Tuning a minibinder against a Flexivirga NifU family protein

The target, a NifU family protein from Flexivirga, or possibly one domain of it: MVALHPEPVAADPRSVRWVTGADVTPFVGPVQHAAEPLEALLQDGTVESLRCESDAVVVRLADGLDWRTAGASVRSSLREALADPQHWQADSPAQWGDDARLEAAAREVIDGPAGDYVRSHGGRVWLVSARDGLVEVGFAGTCSHCPAAGFTLQHRIAAAIRDRHPGDVEVVAAEAEAPRRQRWLTLGRR

The starting binder, 64 residues long: MKKPDLDDPELRARFEKARAELLEYYEKNGFEEVLFDWMIEDAKKNSKLMDSMFKFVERVKAAQ

The two are predicted to dock like this:
């Protein structure tokens, strides 16, 4: 029986990092399909996304769900699914190594001091996508109302991302208008 | 799976300190209480999970 230990994710209350210990997860990266019964939760939308780490599985619940009501089912399904590693399929294995590194670099910047600087000025910053050497970052609030200040904040974020990634990286700002609610909730996986 | 020996006063003191630190962290961030309860109860039943809790506390402290 796989022991699962939930760690909350500070930047994302819909996510829990389920610590498994070493050598339990079938791969590292985003999950296209999991083993049953967890796959059923992914297909019916209870689980919005899954990501395997070397010693954990990060599970993000759909909008409107919380861990108090969904958590026992998710934990039980995940434990059972991890006993059947051969039925898990990674999402886009040809790119997930480099894309995952780029995403991690961008998230670290956005959640770190550069992102804190944006938030201290009343702004909001979030990751839209990180793929194929391109990072798209959303900005809103104070940084979107003053082009000169907004440009400085965007440059700080972009420079920090480039500094953390050894390959060529292009960083672009997303449209200043707030995205629709559903798009906003799924931006980190596109 | 080996149960931690909470009759050992050194381990008990370490556990209670970590529990208090995590409780403060959860309360400050508004995390769901059920996640805290699971972490604490699992740690009492499984030495690997207790070690995981201690590691998490150290990561939380390093990030602050």
């Amino acid at each position: 029986m796989v022991a699962l230990h939930p760690e909350p994710v500070a930047a994302d209350p819909r996510s829990v990092r389920w610590v498994t210990g070493a050598d339990v997860t079938p791969f590292v990266g985003p999950v296209q399909h999991a083993a049953e019964p967890l796959e059923a939760l992914l297909q019916d939308g209870t689980v919005e996304s899954l990501r395997c780490e070397s010693d954990a599985v990060v599970v993000r619940l759909a909008d409107g769900l919380d861990w108090r009501t969904a958590g026992a089912s998710v934990r039980s399904s995940l434990r059972e699914a991890l006993a059947d590693p051969q039925h898990w399929q990674a999402d886009s294995p040809a790119q997930w190594g480099d894309d995952a590194r780029l995403e991690a670099a961008a998230r670290e910047v956005i959640d770190g001091p550069a992102g804190d600087y944006v938030r201290s000025h009343g702004g909001r910053v979030w990751l839209v996508s990180a793929r194929d050497g391109l990072v798209e970052v959303g900005f809103a609030g104070t940084c979107s109302h003053c082009p000169a200040a907004g440009f400085t904040l965007q440059h700080r974020i972009a420079a920090a991302i480039r500094d953390r990634h050894p390959g060529d990286v292009e960083v672009v700002a997303a449209e200043a208008e707030a995205p629709r609610r559903q798009r906003w909730l799924t931006l980190g996986r596109r | 799976m080996k149960k931690p020996d909470l009759d050992d006063p050194e381990l008990r003191a370490r556990f209670e300190k970590a529990r208090a630190e995590l409780l403060e962290y959860y309360e400050k961030n508004g995390f769901e209480e059920v996640l805290f309860d699971w972490m604490i109860e699992d740690a009492k039943k499984n030495s690997k999970l207790m070690d995981s809790m201690f590691k998490f506390v150290e990561r939380v402290k390093a990030a602050q």

The site combines the target's N-terminal stretch from A3 to A10, a strand carrying V16 and W18, and a helix running through W67 and R75. The three-helix binder meets it with aromatic and aliphatic side chains, along with salt bridges from binder D42 to target R75 and from binder R59 to target E7. Every structure and outcome here is computed, and no affinity has been measured.

Trial 1 makes E32R and L49S in the binder. Loop residue E32 hydrogen-bonds to the backbone of target W67 and R68, while L49, in helix 3, rests against target A3 and H5. The bottom line is much poorer predicted binding. The binder moves, R32 finds no lasting partner, and S49 only grazes target A3 and L4. Arginine may be unwelcome near target R68, and serine offers little nonpolar surface, so either could be responsible.

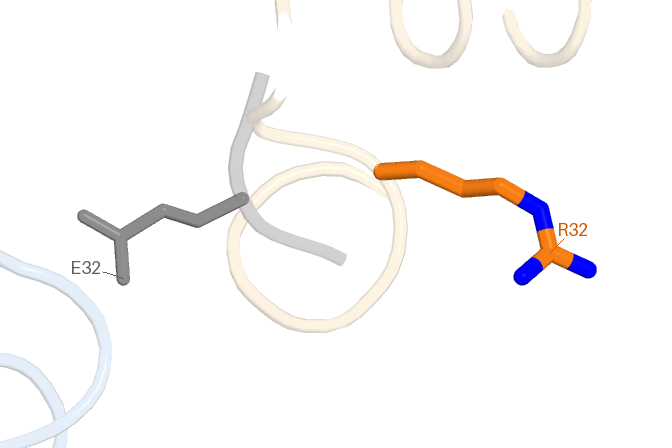
E32R, with the old side chain in gray and the new one in orange; target residues, blue in these close-ups, are too distant to appear here. The close-ups each come from a single predicted structure, whose polar contacts are dashed; only those that persist from model to model count as bonds in the text.

Trial 2 tries N46D in a loop and F54Y in helix 3, where neither original residue has a steady target contact. The pair yields a binder predicted to grip the target more firmly, and both substitutions are carried forward. The binder settles a little differently, but neither new side chain engages the target, so the contacts leave the gain unexplained.

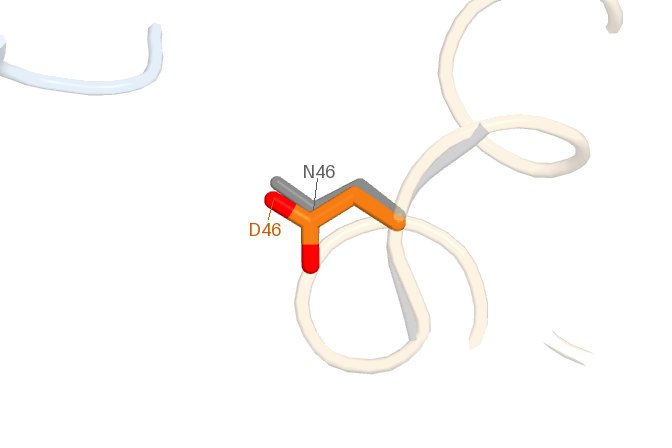
N46D, with no target residue near enough to draw.

Trial 3 combines M39N, S52A and F56Y. M39, in helix 2, lies against target H5 and E7. In helix 3, S52 hydrogen-bonds to target H5 and F56 covers target E7 and P8. Versus the best design so far, this variant is predicted to bind far worse. No reliable binding arrangement emerges. Swapping methionine for a short polar amide, removing one hydroxyl and adding another may together disrupt the fit along this stretch.

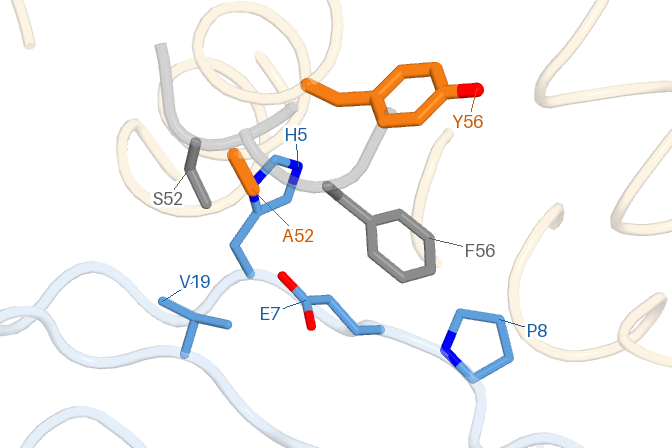
F56Y and S52A beside target H5, E7, P8 and V19.

Trial 4 shortens E32, still bonded to the backbone of target W67 and R68, with E32D. It also makes V60I at a helix 3 position without steady contact. The result is poorer predicted binding. D32 keeps the bond to target W67 and forms a salt bridge with target R68, while I60 stays unengaged. The binder also shifts, and the new salt bridge is evidently not enough to make the pair pay off.

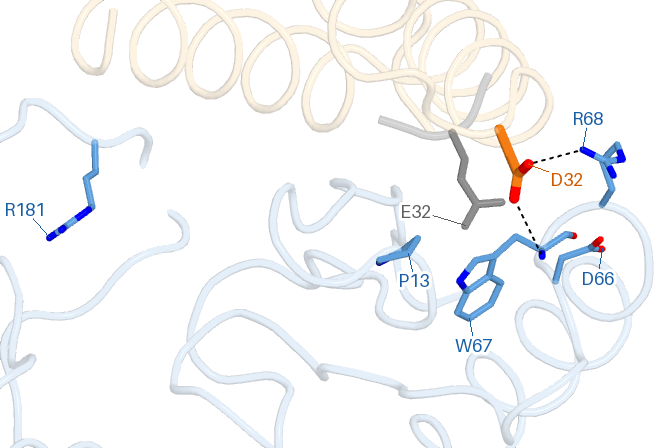
E32D near target D66, W67 and R68.

Trial 5 brings I40M, K48Y and A63Q. I40 in helix 2 and K48 in helix 3 have no lasting contacts, and A63, near the binder's end, touches target W126. These changes give a firmer predicted grip, and all three join the best design so far. Y48 lies against target G21 and hydrogen-bonds to target D55, M40 makes no steady contact, and Q63 brushes target R124. Binder L35 and M39 also gain contact with target P6, although E32 loses its backbone bonds. Tyrosine, offering both a flat ring and a hydroxyl, is a plausible contributor, but it is not tested alone.

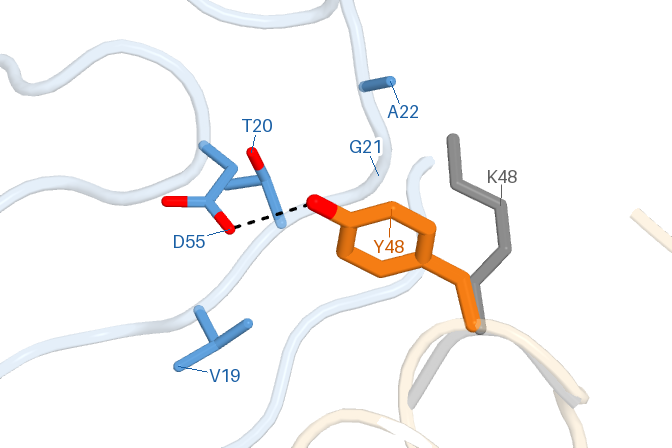
K48Y beside target G21, A22 and D55.

Trial 6 pairs Y26F with E33L. Y26, in helix 1, sits against target P8, and E33, in helix 2, forms a salt bridge with target R189. Against the best design so far, the variant is expected to bind far worse. It cannot be placed on the target with confidence. Leucine cannot pair with arginine, which may matter, though the missing tyrosine hydroxyl could count too.

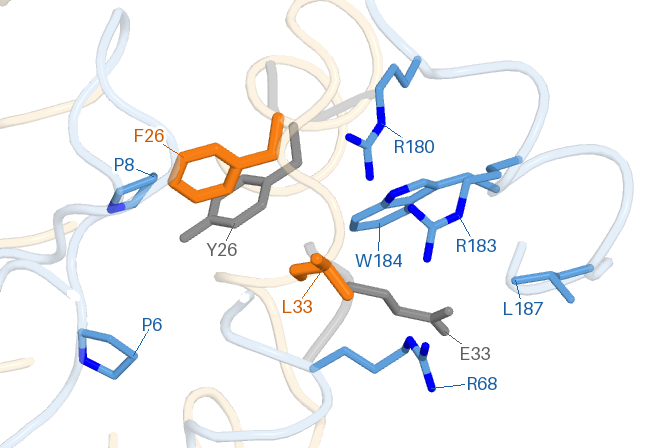
E33L and Y26F, with target P8, R183 and W184 among the residues shown.

Trial 7 makes M39R, Y48Q and S52A. M39 spans target H5, P6 and E7, Y48 meets target G21 and D55, and S52 now only skims target H5, E7 and V19. Predicted binding falls sharply. The binder adopts a different orientation, with R39 disengaged and A52 faintly touching target E7 and V19. Q48 keeps target G21 and bonds to the backbone of target A22. Putting a charge in methionine's snug position is one likely cost.

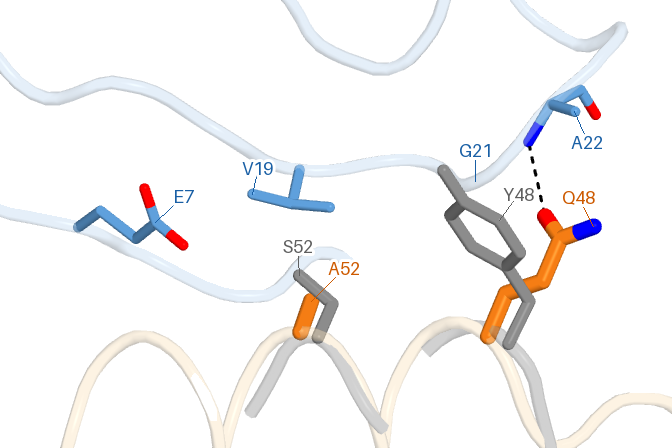
Y48Q and S52A near target E7, V19, G21 and A22.

Trial 8 introduces E27I, D37K and D46L. E27 in helix 1 grazes target W184, D37 in helix 2 has no steady partner, and D46 now rests against target A3. The resulting binder is predicted to hold the target far less firmly. No dependable complex is found. Removing three acids and adding a lysine makes the binder more positive, which may suit this arginine-rich target poorly.

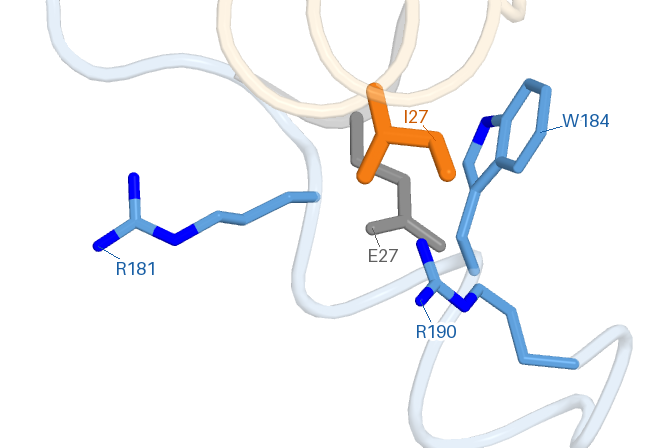
E27I near target R181, W184 and R190.

Trial 9 tests E27P and F31W. E27 has only its light touch on target W184, while loop residue F31 lies over target P8 and A10. This variant is predicted to bind much worse than the best design so far. P27 makes no steady contact, and W31 meets target P13, V16 and W67 as the binder shifts. The larger ring may not fit phenylalanine's spot, and proline may distort helix 1.

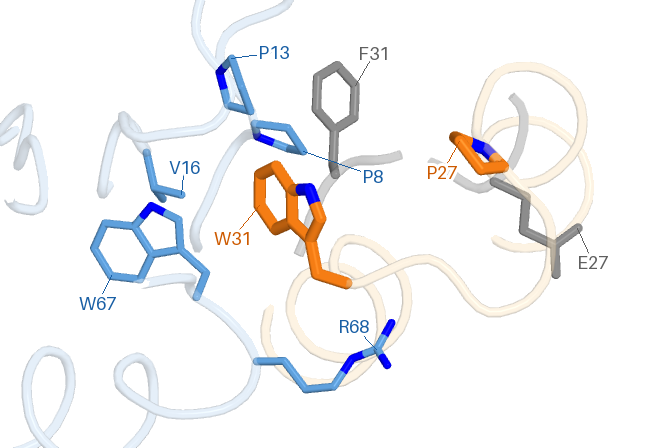
F31W and E27P, shown with target P8, P13, V16 and W67.

Trial 10 combines L35P, F36L and R59L. In helix 2, L35 nestles against target P6, V16 and W67, while F36 has no lasting contact. R59, in helix 3, pairs with target E7. The upshot is far poorer predicted binding. The binder has no convincing placement. Proline probably disturbs the helix at a hydrophobic contact, and leucine at 59 gives up the salt bridge.

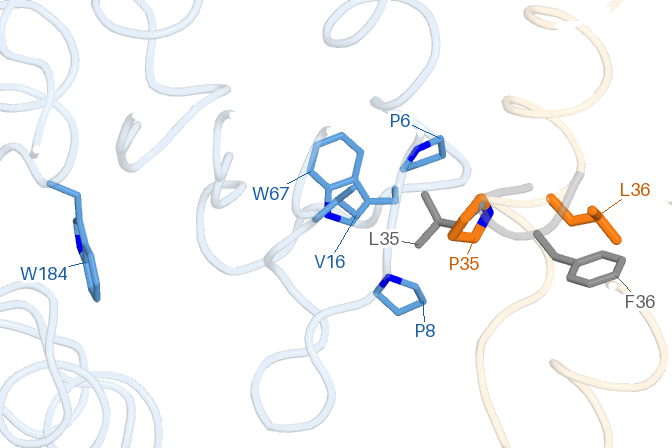
L35P and F36L, shown with target P6, V16, W67 and W184.

Trial 11 makes N29H and F36M. N29, in helix 1, just reaches target R180, and F36 has no steady partner. The pair yields a much weaker predicted grip. The binder shifts, and neither new residue engages the target. The contacts do little to explain so large a drop, though F36 might support the binder's own fold.

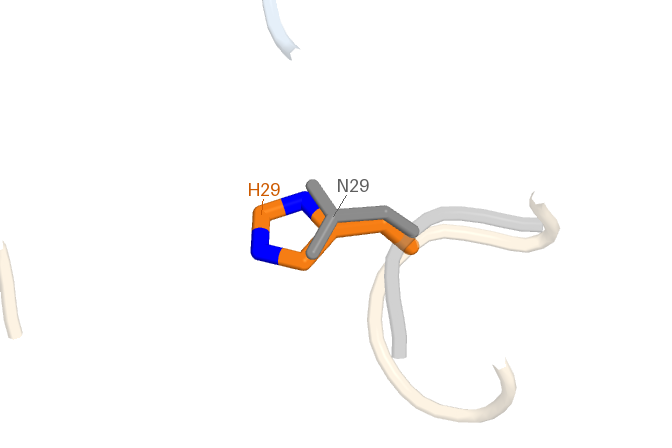
N29H, with no target residue close enough to show.

Trial 12 restores three starting residues through Y48K, Y54F and Q63A. Y48 contacts target G21 and D55, Y54 has no steady contact, and Q63 brushes target R124. Versus the best design so far, this version is predicted to bind worse. None of the restored residues holds a contact, and binder E32 regains its backbone bonds to target W67 and R68 without rescuing the result. That fits a useful role for Y48, without isolating it.

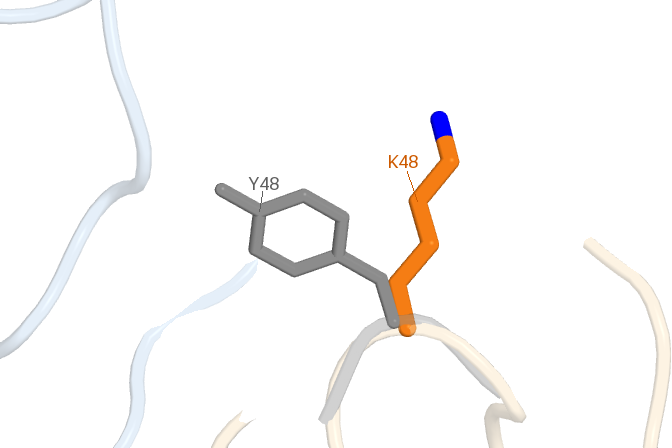
Y48K, with no target residue within drawing range.

Trial 13 changes neighbors in helix 2 with W38M and M39N. W38 lies among target P6, W18, G71, A72 and R75, and M39 covers target H5 through E7. Binding comes out far poorer in the prediction. The binder slides, M38 only grazes target L4, and N39 loses steady contact. A flexible methionine probably cannot replace tryptophan's broad ring between strand and helix, and asparagine lacks the reach and nonpolar surface of M39.

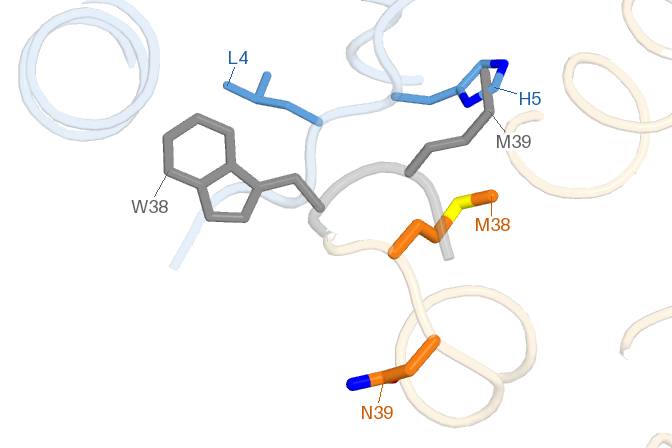
W38M and M39N with target L4 and H5.

Trial 14 tries N29M and Y48E. N29 lightly touches target R180, and Y48 meets target G21 and D55. This binder is expected to grip far less firmly than the best design so far. It repositions, with M29 skimming target A10 and E48 unengaged. Glutamate lacks the ring and may be repelled by target D55.

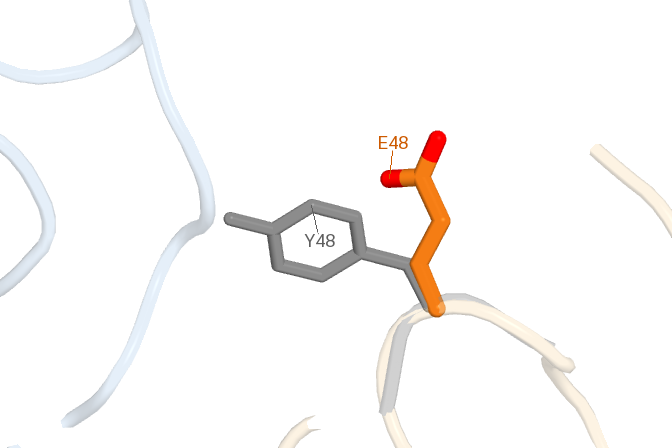
Y48E, with no target residue near enough to appear.

Trial 15 pairs E24S with L49F. E24, in helix 1, has no lasting contact, while L49 is tucked among target A3, L4, H5 and V19. The variant is predicted to bind far worse. S24 stays unengaged, and F49 keeps only target A3 as the binder moves. The rigid ring may be too bulky for the space leucine fills.

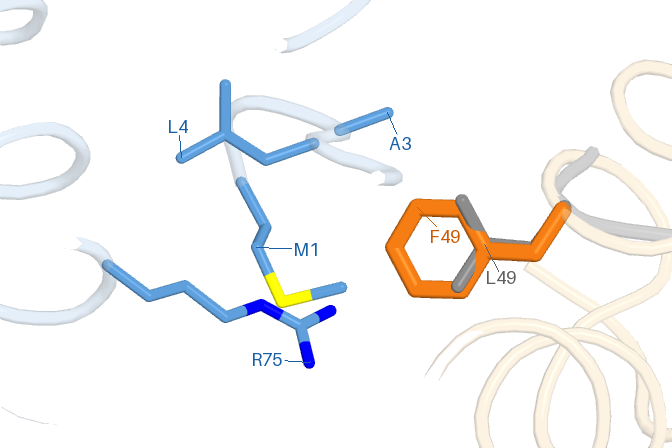
L49F beside target M1, A3, L4 and R75.

Trial 16 makes Y26E, K28L and F31V. Y26 and F31 both meet target P8, F31 also covers target A10, and K28, in helix 1, lies against target P179. The bottom line is a large loss of predicted binding. No trustworthy arrangement is found. Aromatic rings stack well against proline, so losing both is a likely cause.

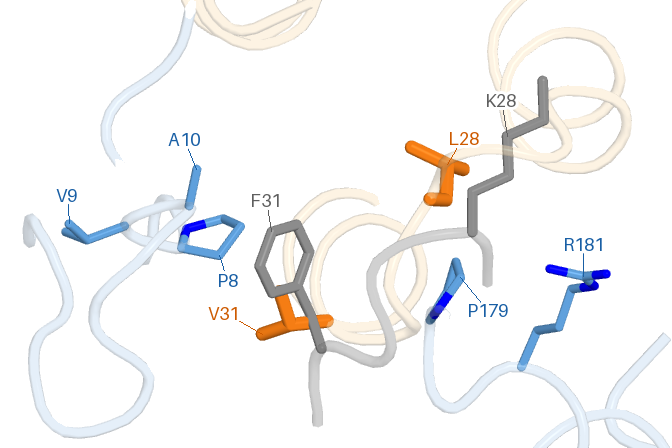
F31V and K28L near target P8, A10 and P179.

Trial 17 combines E32K, L49F and F56V. E32 now forms a salt bridge with target R183, L49 sits among target A3 to H5 and V19, and F56 covers target E7 and P8. The predicted grip is far weaker. The complex cannot be modelled with confidence. Reversing a charge, crowding the leucine site and removing a ring from target P8 could each contribute.

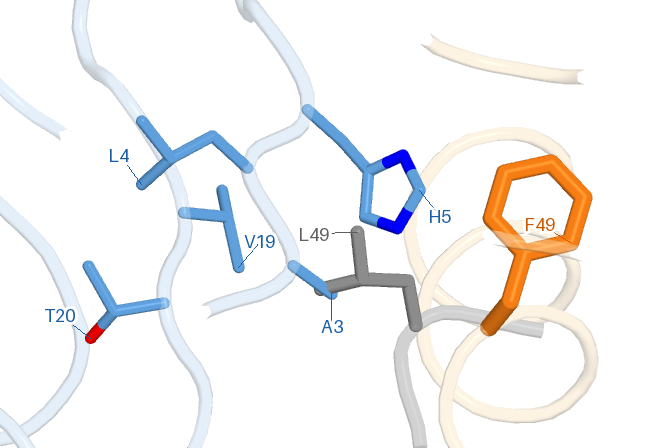
L49F among target A3, L4, H5, V19 and T20.

The best design overall comes from trial 5 and carries I40M, N46D, K48Y, F54Y and A63Q. It is predicted to bind far better than the start, with a confidently modelled interface.

Its sequence: MKKPDLDDPELRARFEKARAELLEYYEKNGFEEVLFDWMMEDAKKDSYLMDSMYKFVERVKAQQ

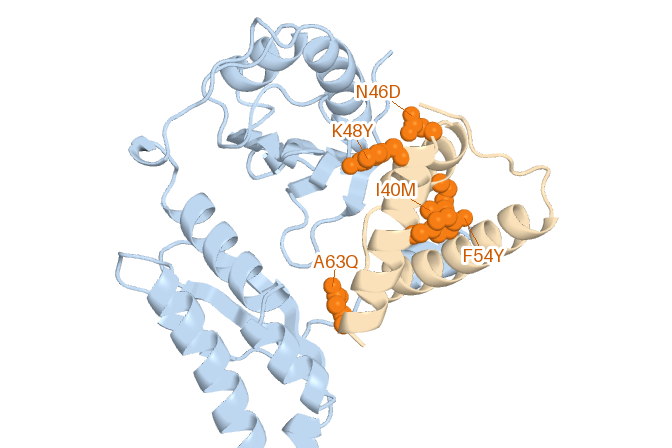
The final complex, with the target in pale blue, the binder in pale orange and side chains that differ from the start as orange spheres.

Because substitutions always come in groups, the lessons for single positions are inferences. The predictions favor a binder that covers the target's N-terminal stretch with closely fitted, largely nonpolar side chains. That means aromatic rings at binder positions 26, 31 and 56 around target P8, leucine at 35 against target P6, V16 and W67, and tryptophan at 38 between target P6 and the helix. They also favor methionine at 39 along target H5 to E7, leucine at 49 beside target A3 and V19, and tyrosine at 48 reaching target G21 and D55.

Around that core, the predictions favor complementary charges, with binder E32, E33 and D42 facing target R183, R189 and R75, and binder R59 facing target E7. They argue against positive charge at 32, asparagine or arginine at 39, bulkier rings at 31 or 49, prolines in the helices, and stripping acids from the binder's surface.